# Reading a minibinder interface on tRNA-(Guanine-N1)-methyltransferase

Target, tRNA-(Guanine-N1)-methyltransferase (possibly a single domain): MSWIDIGHIDEVPLRGARLLKTPMGCIAVFRTAEAEVFAASNSCPHKGGPLSEGIVHGQSVTCPLHNWVFDLNTGEAQGADDGRIETYPLRLEGARILIDASALARRSAA

Starting minibinder, 89 residues: GGHRYNVADKLEPMLPPKLAKRVVKAAKKAAKEAPEGVSEDELAKLVAKRIKKDLKKDIKRVQAAPIGGKAFIFMETKKGQYVAYVSVN

The predicted pose of the binder on its target:
């Protein structure tokens, strides 16, 4: 398991996101609280809405196009919607955000 | 298997084409010049070092992670953060 340092948590706006661009698409890194971050695919499964531009509330994000709400822990759509986004493990080491490169490798290998 | 240096083809929609070509070129040079028997970890570091050297005006930080016959390369640029991968076999 290899961890990649993708930057300082202060570079991610509180209740906002920053993008990590990958061969399989963008991953959004959300800052849900001062010392709390989550990573998920940036593309809403409904119509491809950019989740990084959505509304972050609690540990969830609401897609800006059709208001689908996703739990950032599980990746599951909430309420009446039926869908899932891929999530990627993050850890904080001090103020540095680390992403699990193995999760990226598993996605890209398929 | 199989993938050696074809990061640009998978990154075209997500990575500026000129940057992708230069990244792939640097990775291919590093892999071609690497010592025989070099570990995946050391090869990934050599690739990252070459990318940083060859593209220093465009890339602020490079970090490499070897995973399962691939090197995953994190790149921080003025235009954003990117992950690329290179197959070394």
């Amino acid at each position: 398991m290899s961890w990649i340092d993708i930057g300082h948590i202060d570079e991610v706006p509180l209740r906002g996101a920053r993008l990590l661009k990958t061969p399989m698409g963008c991953i959004a890194v959300f800052r849900t609280a001062e010392a709390e971050v989550f990573a998920a695919s940036n593309s809403c499964p409904h119509k491809g809405g950019p989740l990084s531009e959505g509304i972050v509330h609690g540990q969830s994000v609401t897609c800006p196009l059709h208001n689908w709400v996703f739990d950032l822990n599980t990746g599951e759509a909430q309420g009446a919607d039926d869908g899932r986004i891929e999530t990627y493990p993050l850890r904080l080491e001090g103020a540095r955000i680390l992403i699990d490169a193995s999760a990226l490798a598993r996605r890209s290998a398929a | 298997g199989g993938h050696r240096y074809n990061v640009a083809d998978k990154l075209e929609p997500m990575l500026p084409p000129k940057l992708a070509k230069r990244v792939v070129k640097a990775a291919k040079k590093a892999a071609k010049e690497a010592p025989e028997g070099v570990s995946e970890d050391e090869l990934a570091k050599l690739v990252a070092k070459r990318i940083k050297k060859d593209l220093k005006k465009d890339i602020k930080r490079v970090q490499a992670a070897p995973i399962g016959g691939k090197a995953f390369i994190f790149m921080e640029t003025k235009k954003g953060q990117y992950v690329a991968y290179v197959s070394v076999n």

The site includes target strand residues W3 to G7 and R18 to K21, loop residues T22 to M24, and a helical surface formed by A101, L104, A105 and S108. The binder faces it mainly with three strands.

The structures are computed, and every effect on binding is a judgment drawn from a prediction of the interface, with nothing measured. Each mutant carries one or more swaps in the current lead, the best binder so far.

## The binder's strands

Problem: What follows from F72R in strand 2 together with Y82Q in strand 3?

Solution: The mutant ranks worse than the start. Binder F72 lies against target L104 and A105, and binder Y82 against target K21. Arginine probably suits that nonpolar helix poorly, but the mutant cannot be placed reliably, and either swap could be responsible.

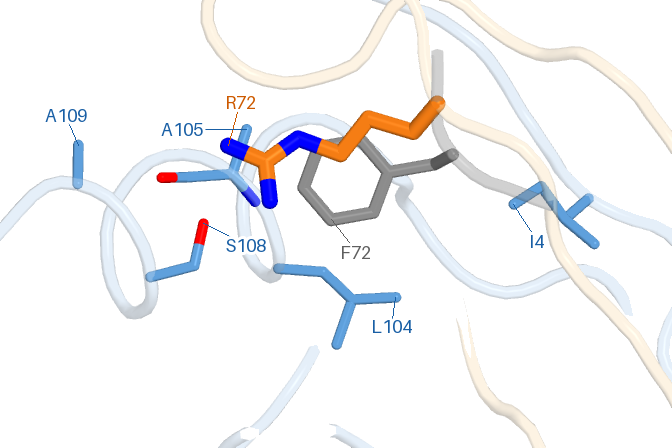
F72R laid onto the earlier pose near target L104 and A105, with the old side chain gray, the new one orange and target residues blue. Here and below, any dashes link polar atoms that lie close in one sampled model; the discussion ignores those that don't recur across predictions.

Problem: How does K10Y, in a loop, fare alongside Q63S in strand 1?

Solution: The pair brings a predicted loss. Binder K10 only grazes target P23, while binder Q63 rests on target I4 and D5 and hydrogen-bonds to the D5 backbone. No dependable pose emerges to explain the result.

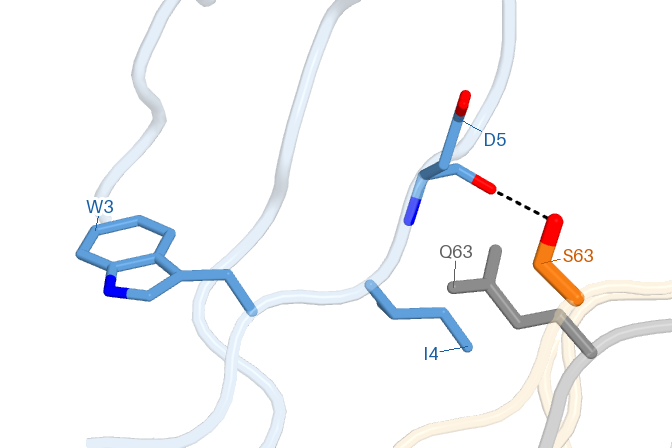
Q63S beside target W3, I4 and D5.

Problem: Strand 2 takes F74Y and strand 3 takes V83I. What happens?

Solution: The modelled interaction gets stronger, and this becomes the current lead. Binder Y74 keeps the ring's contacts with target I4, I6 and L20 and adds a hydrogen bond to the I6 backbone. Binder I83 retains target L20, T22 and the backbone pairing with K21, but leaves L104. Binder E12 also reaches target P23. Neither swap can be credited alone.

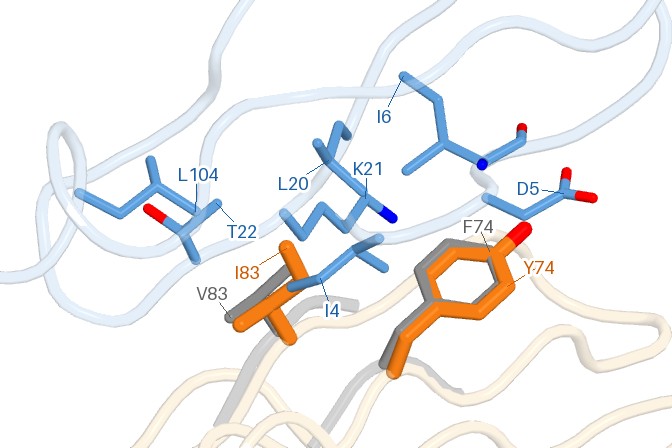
V83I and F74Y among target I4, I6, L20, K21 and T22.

Problem: What is the effect of R61H in strand 1 combined with Y74M?

Solution: A large predicted loss follows. Binder R61 forms a salt bridge with target D5 and hydrogen-bonds to its backbone. Histidine is shorter and mostly neutral, while methionine lacks the ring and hydroxyl of binder Y74. Both changes may matter, though the new pose is uncertain.

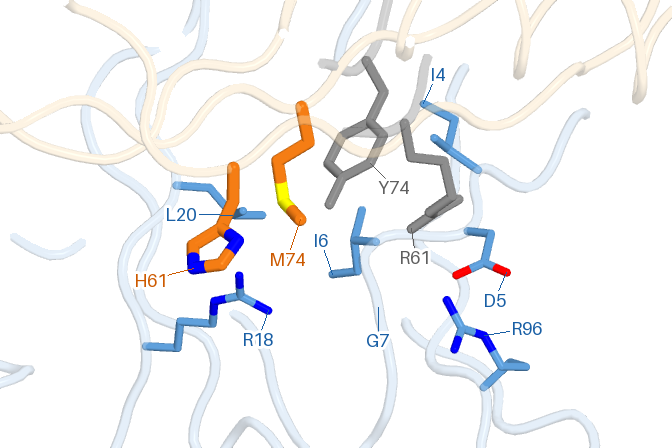
Y74M and R61H near target D5, I6, L20 and R96.

Problem: Where does R61N rank on its own?

Solution: It ranks far worse, with no trustworthy pose. This isolates binder position 61. Short, neutral asparagine cannot form the salt bridge to target D5, suggesting that arginine's reach and charge outweigh any repulsion from nearby target R96.

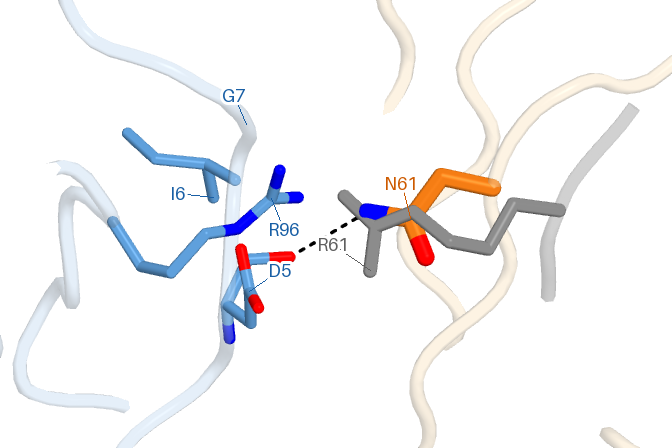
R61N with target D5, I6, G7 and R96.

Problem: What does Q63K do in the same strand?

Solution: The modelled interaction gets much weaker. In the current lead, binder Q63 touches target I4 and D5 and hydrogen-bonds to the backbone of target W3 and D5. A long, charged lysine may fit this strand edge badly, although its contacts cannot be assigned.

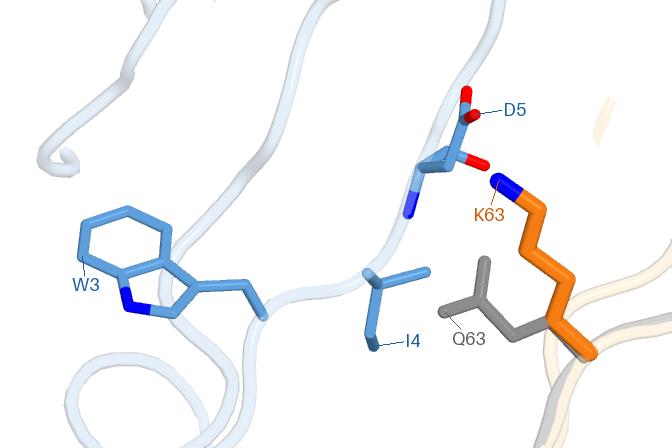
Q63K overlaid on the earlier pose beside target W3, I4 and D5.

Problem: How does I67A in strand 1 perform with Y74F?

Solution: This mutant ranks better and takes over as the current lead. Binder A67 keeps target A101 but gives up A105. Binder F74 still covers target I4, I6 and L20, so the lost tyrosine hydrogen bond appears dispensable. Binder Q63 also loses its contact with target I4 and its bond to the D5 backbone. These losses do not explain the improvement.

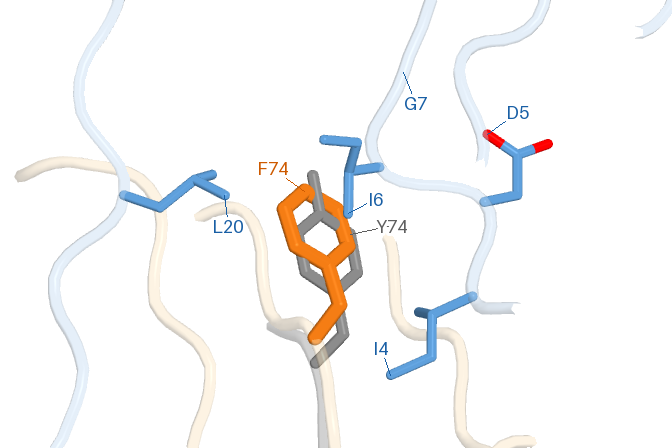
Y74F against target I4, I6 and L20.

Problem: What happens when Q63S is the only swap?

Solution: It yields a predicted gain and is carried forward. Binder Q63 now merely touches target D5, whereas serine also hydrogen-bonds to its backbone, though binder F74 slips off target I4. A small hydroxyl side chain seems suited to the strand edge. The earlier loss with Q63S may therefore reflect K10Y or the different background.

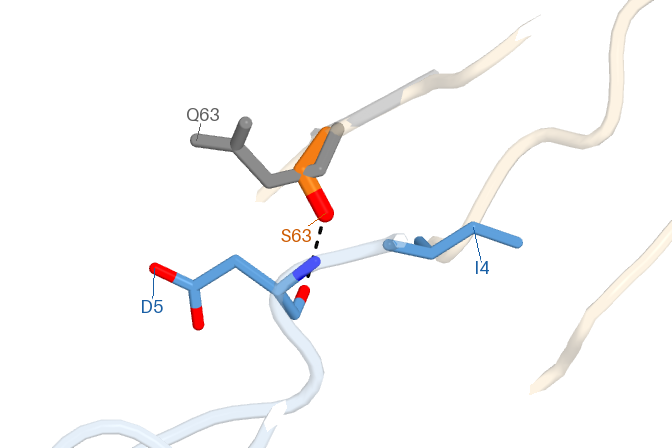
Q63S next to target I4 and D5.

## The sheet face and the neighboring loop

Problem: How do F72S and I83L, on adjacent strands, compare with the current lead?

Solution: They rank far worse. Binder F72 spans target I4, L104 and A105, while serine only brushes I4 and A101. Binder L83 keeps target L104 and the K21 backbone pairing, trading I99 for I4, L20 and T22. Losing the ring's nonpolar cover is a plausible cause, but it is not isolated.

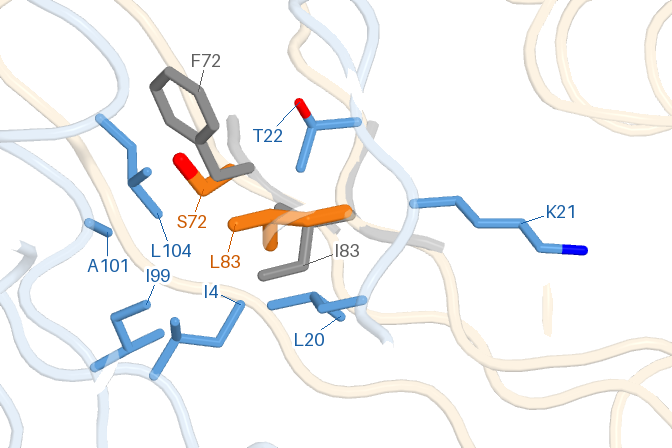
I83L and F72S amid target I4, L20, A101 and L104.

Problem: What comes of pairing S63R with Y82E?

Solution: The predicted loss is large, and the pose is unresolved. Binder S63 bonds to the target D5 backbone, where arginine may be too bulky. Glutamate could in principle attract target K21, but it removes the ring that binder Y82 lays against that lysine.

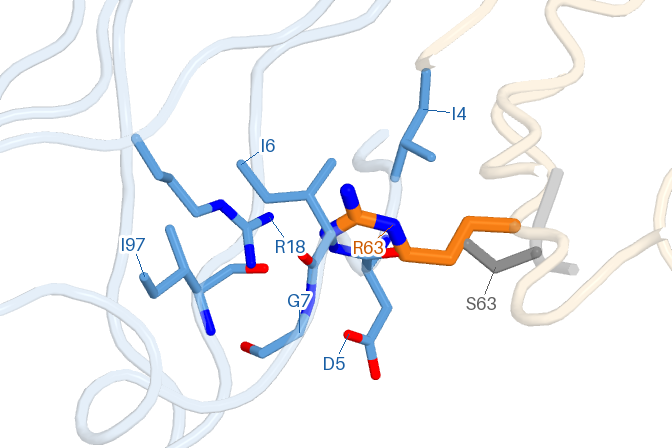
S63R superimposed on the earlier pose near target I4, D5 and I6.

Problem: Strand 1 receives P66K and A67L. How does it fare?

Solution: The modelled interaction weakens sharply. The backbone of binder P66 hydrogen-bonds to target S2, which lysine scarcely reaches, and binder A65 loses that serine too. Binder L67 extends from target A101 to S102 and A105, so broader helix contact does not rescue this pair.

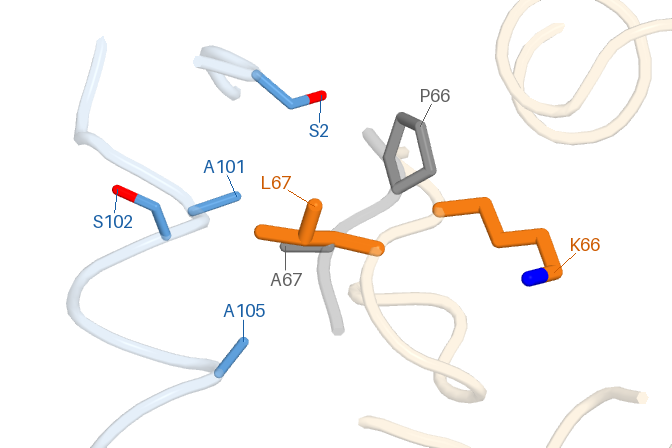
A67L and P66K with target S2, A101, S102 and A105.

Problem: What results from P13A in the loop and V47M in helix 2?

Solution: A large predicted gain makes this the current lead. Binder P13 sits against target T22 and P23, while alanine only skims P23. However, binder M14 now meets target K21 and T22, and binder Y85 reaches target M24. Removing proline may let the loop settle differently. Binder position 47 has no stable target contact before or after, but could contribute indirectly.

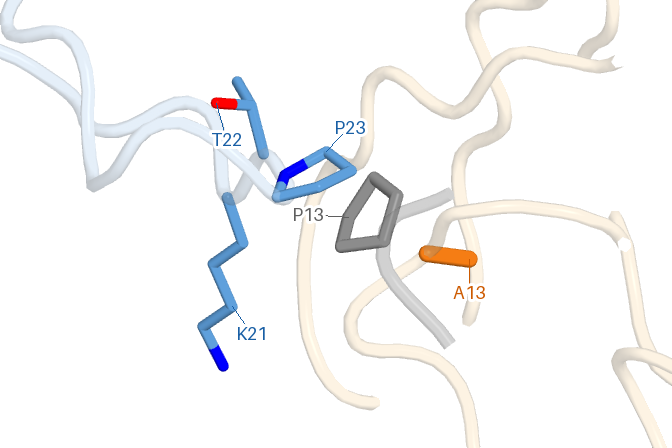
P13A beside target K21, T22 and P23.

Problem: Where does A67V with F72R rank?

Solution: It ranks far worse. Binder position 67 shifts from target A101 to A105. Binder R72 abandons the ring's contacts with target L104 and A105, touching I4 and A101 and hydrogen-bonding to S2. Binder S63 and P66 lose their hydrogen bonds, hinting that strand 1 is disturbed as well.

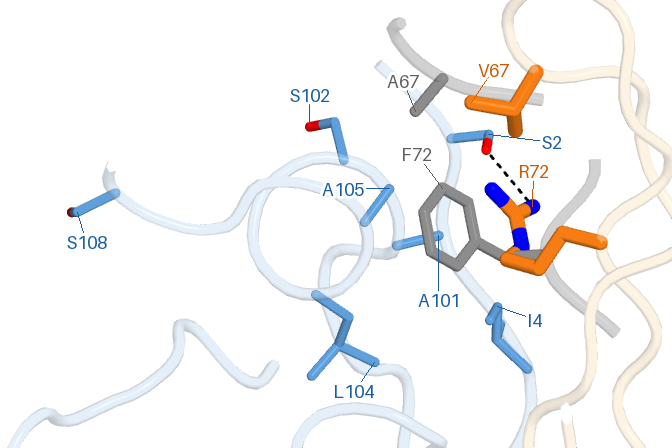
F72R and A67V near target S2, I4, A101, L104 and A105.

Problem: What do E12S in the loop and P66I in strand 1 change?

Solution: The ranking is essentially unchanged, and the current lead stays. Binder S12 touches target P23 as glutamate does, and binder I66 preserves the hydrogen bond to target S2. That bond uses the binder's backbone, which may explain why some replacements can keep it.

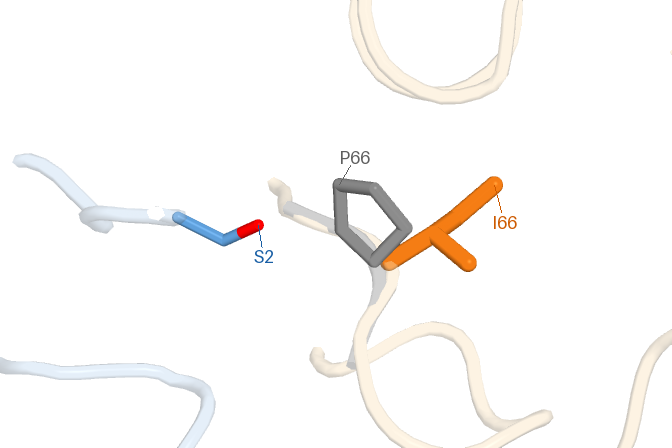
P66I next to target S2.

## The nonpolar center and its rim

Problem: How does the combination of F74M and I83Q turn out?

Solution: The modelled interaction becomes far weaker. Binder M74 keeps target I6 and L20 and adds I4. Binder Q83 keeps target L104 and the K21 pairing and adds L20 and T22. These contacts do not account for the loss, though burying a polar amide or replacing a rigid ring could be costly.

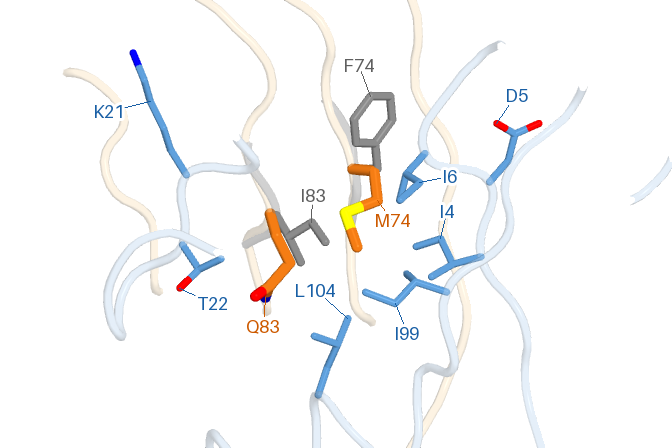
I83Q and F74M among target I4, I6, K21, T22 and L104.

Problem: What about A65L in strand 1 with Y85F in strand 3?

Solution: Together they give a large predicted loss. Binder L65 reaches beyond target S2 to W3 and I4, while binder P66 loses its bond to target S2, possibly through crowding. Binder F85 retains the tyrosine's contacts with target P23, M24 and S108, although the missing hydroxyl may still matter.

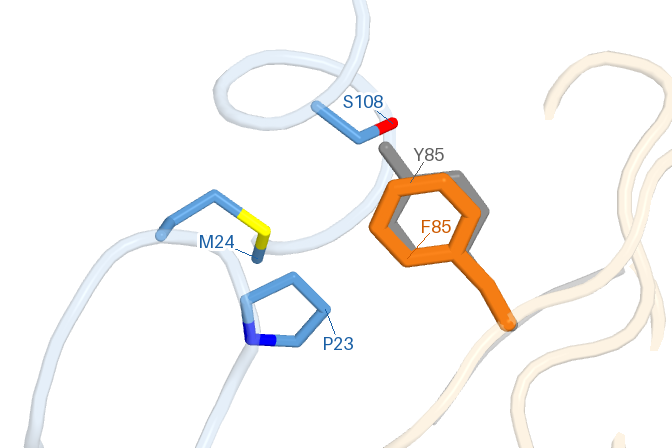
Y85F against target P23, M24 and S108.

Problem: How does Q81Y in strand 3 rank alone?

Solution: It ranks about level and is not kept. Binder Y81 exchanges a hydrogen bond to target R18 for one to E11, still touches R18, adds L20 and preserves the K21 backbone pairing. The trade appears roughly even.

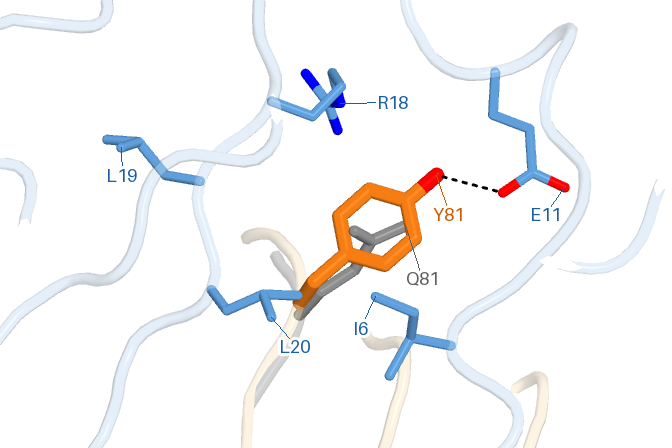
Q81Y with target E11, R18 and L20.

Problem: What follows from A13F in the loop plus F74R in strand 2?

Solution: The mutant ranks far worse. Binder F13, like alanine, hardly meets target P23. Binder R74 still touches target I6 and bonds to its backbone, but loses L20 and brings positive charge near R96. That mismatch is a likely contributor, though the loop swap may share the blame.

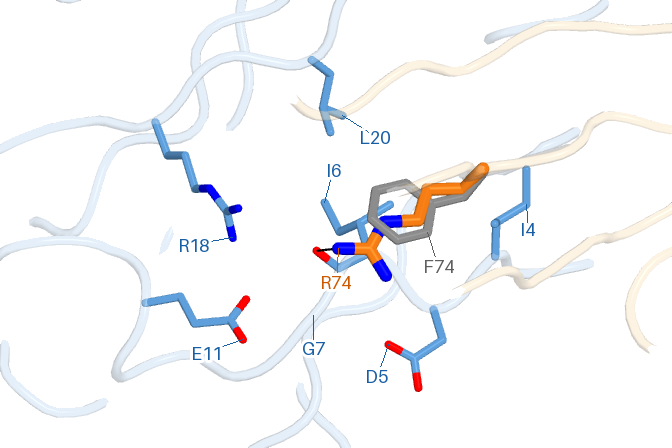
F74R near target I6, E11, R18 and L20.

## The whole interface

The best design overall is the P13A and V47M mutant, which also inherits V83I, I67A and Q63S. It ranks far better than the start, and its interface is predicted with confidence.

Final sequence: GGHRYNVADKLEAMLPPKLAKRVVKAAKKAAKEAPEGVSEDELAKLMAKRIKKDLKKDIKRVSAAPAGGKAFIFMETKKGQYIAYVSVN

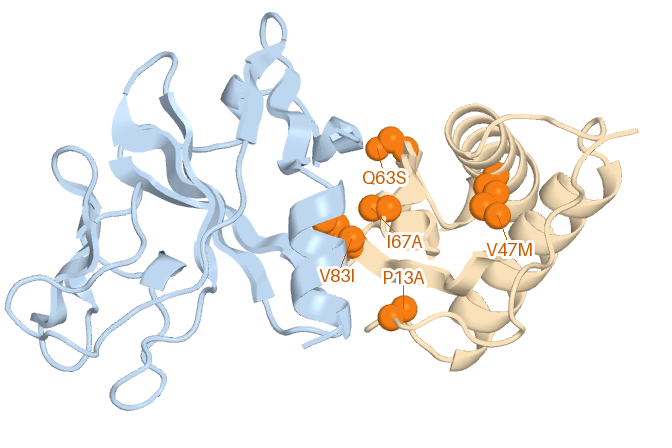
The final complex, with the target pale blue, the binder pale orange and side chains that differ from the start as orange spheres.

## What the target wants

The predictions favor a nonpolar center: binder F72 against target L104 and A105, binder F74 against target I6 and L20, and binder I83 beside target L104. The backbones of binder positions 81 and 83 pair with target K21, while the rings of binder Y82 and Y85 cover target K21, P23 and M24.

Along the target's strand edge, they favor a small serine at binder position 63 and arginine at 61, whose salt bridge is to target D5 early on and to target E11 in the final model. Alanine at binder positions 13, 65 and 67 and methionine at 47 are supported only by paired swaps. Binder positions 12, 66 and 81 tolerate some change.

The predictions disfavor shortening and neutralizing binder R61 or placing a long, positive side chain at 63. With less certainty about individual swaps, they also argue against strongly polar or charged residues at binder positions 72, 74 and 83, and against changes that break the backbone bond from binder position 66 to target S2.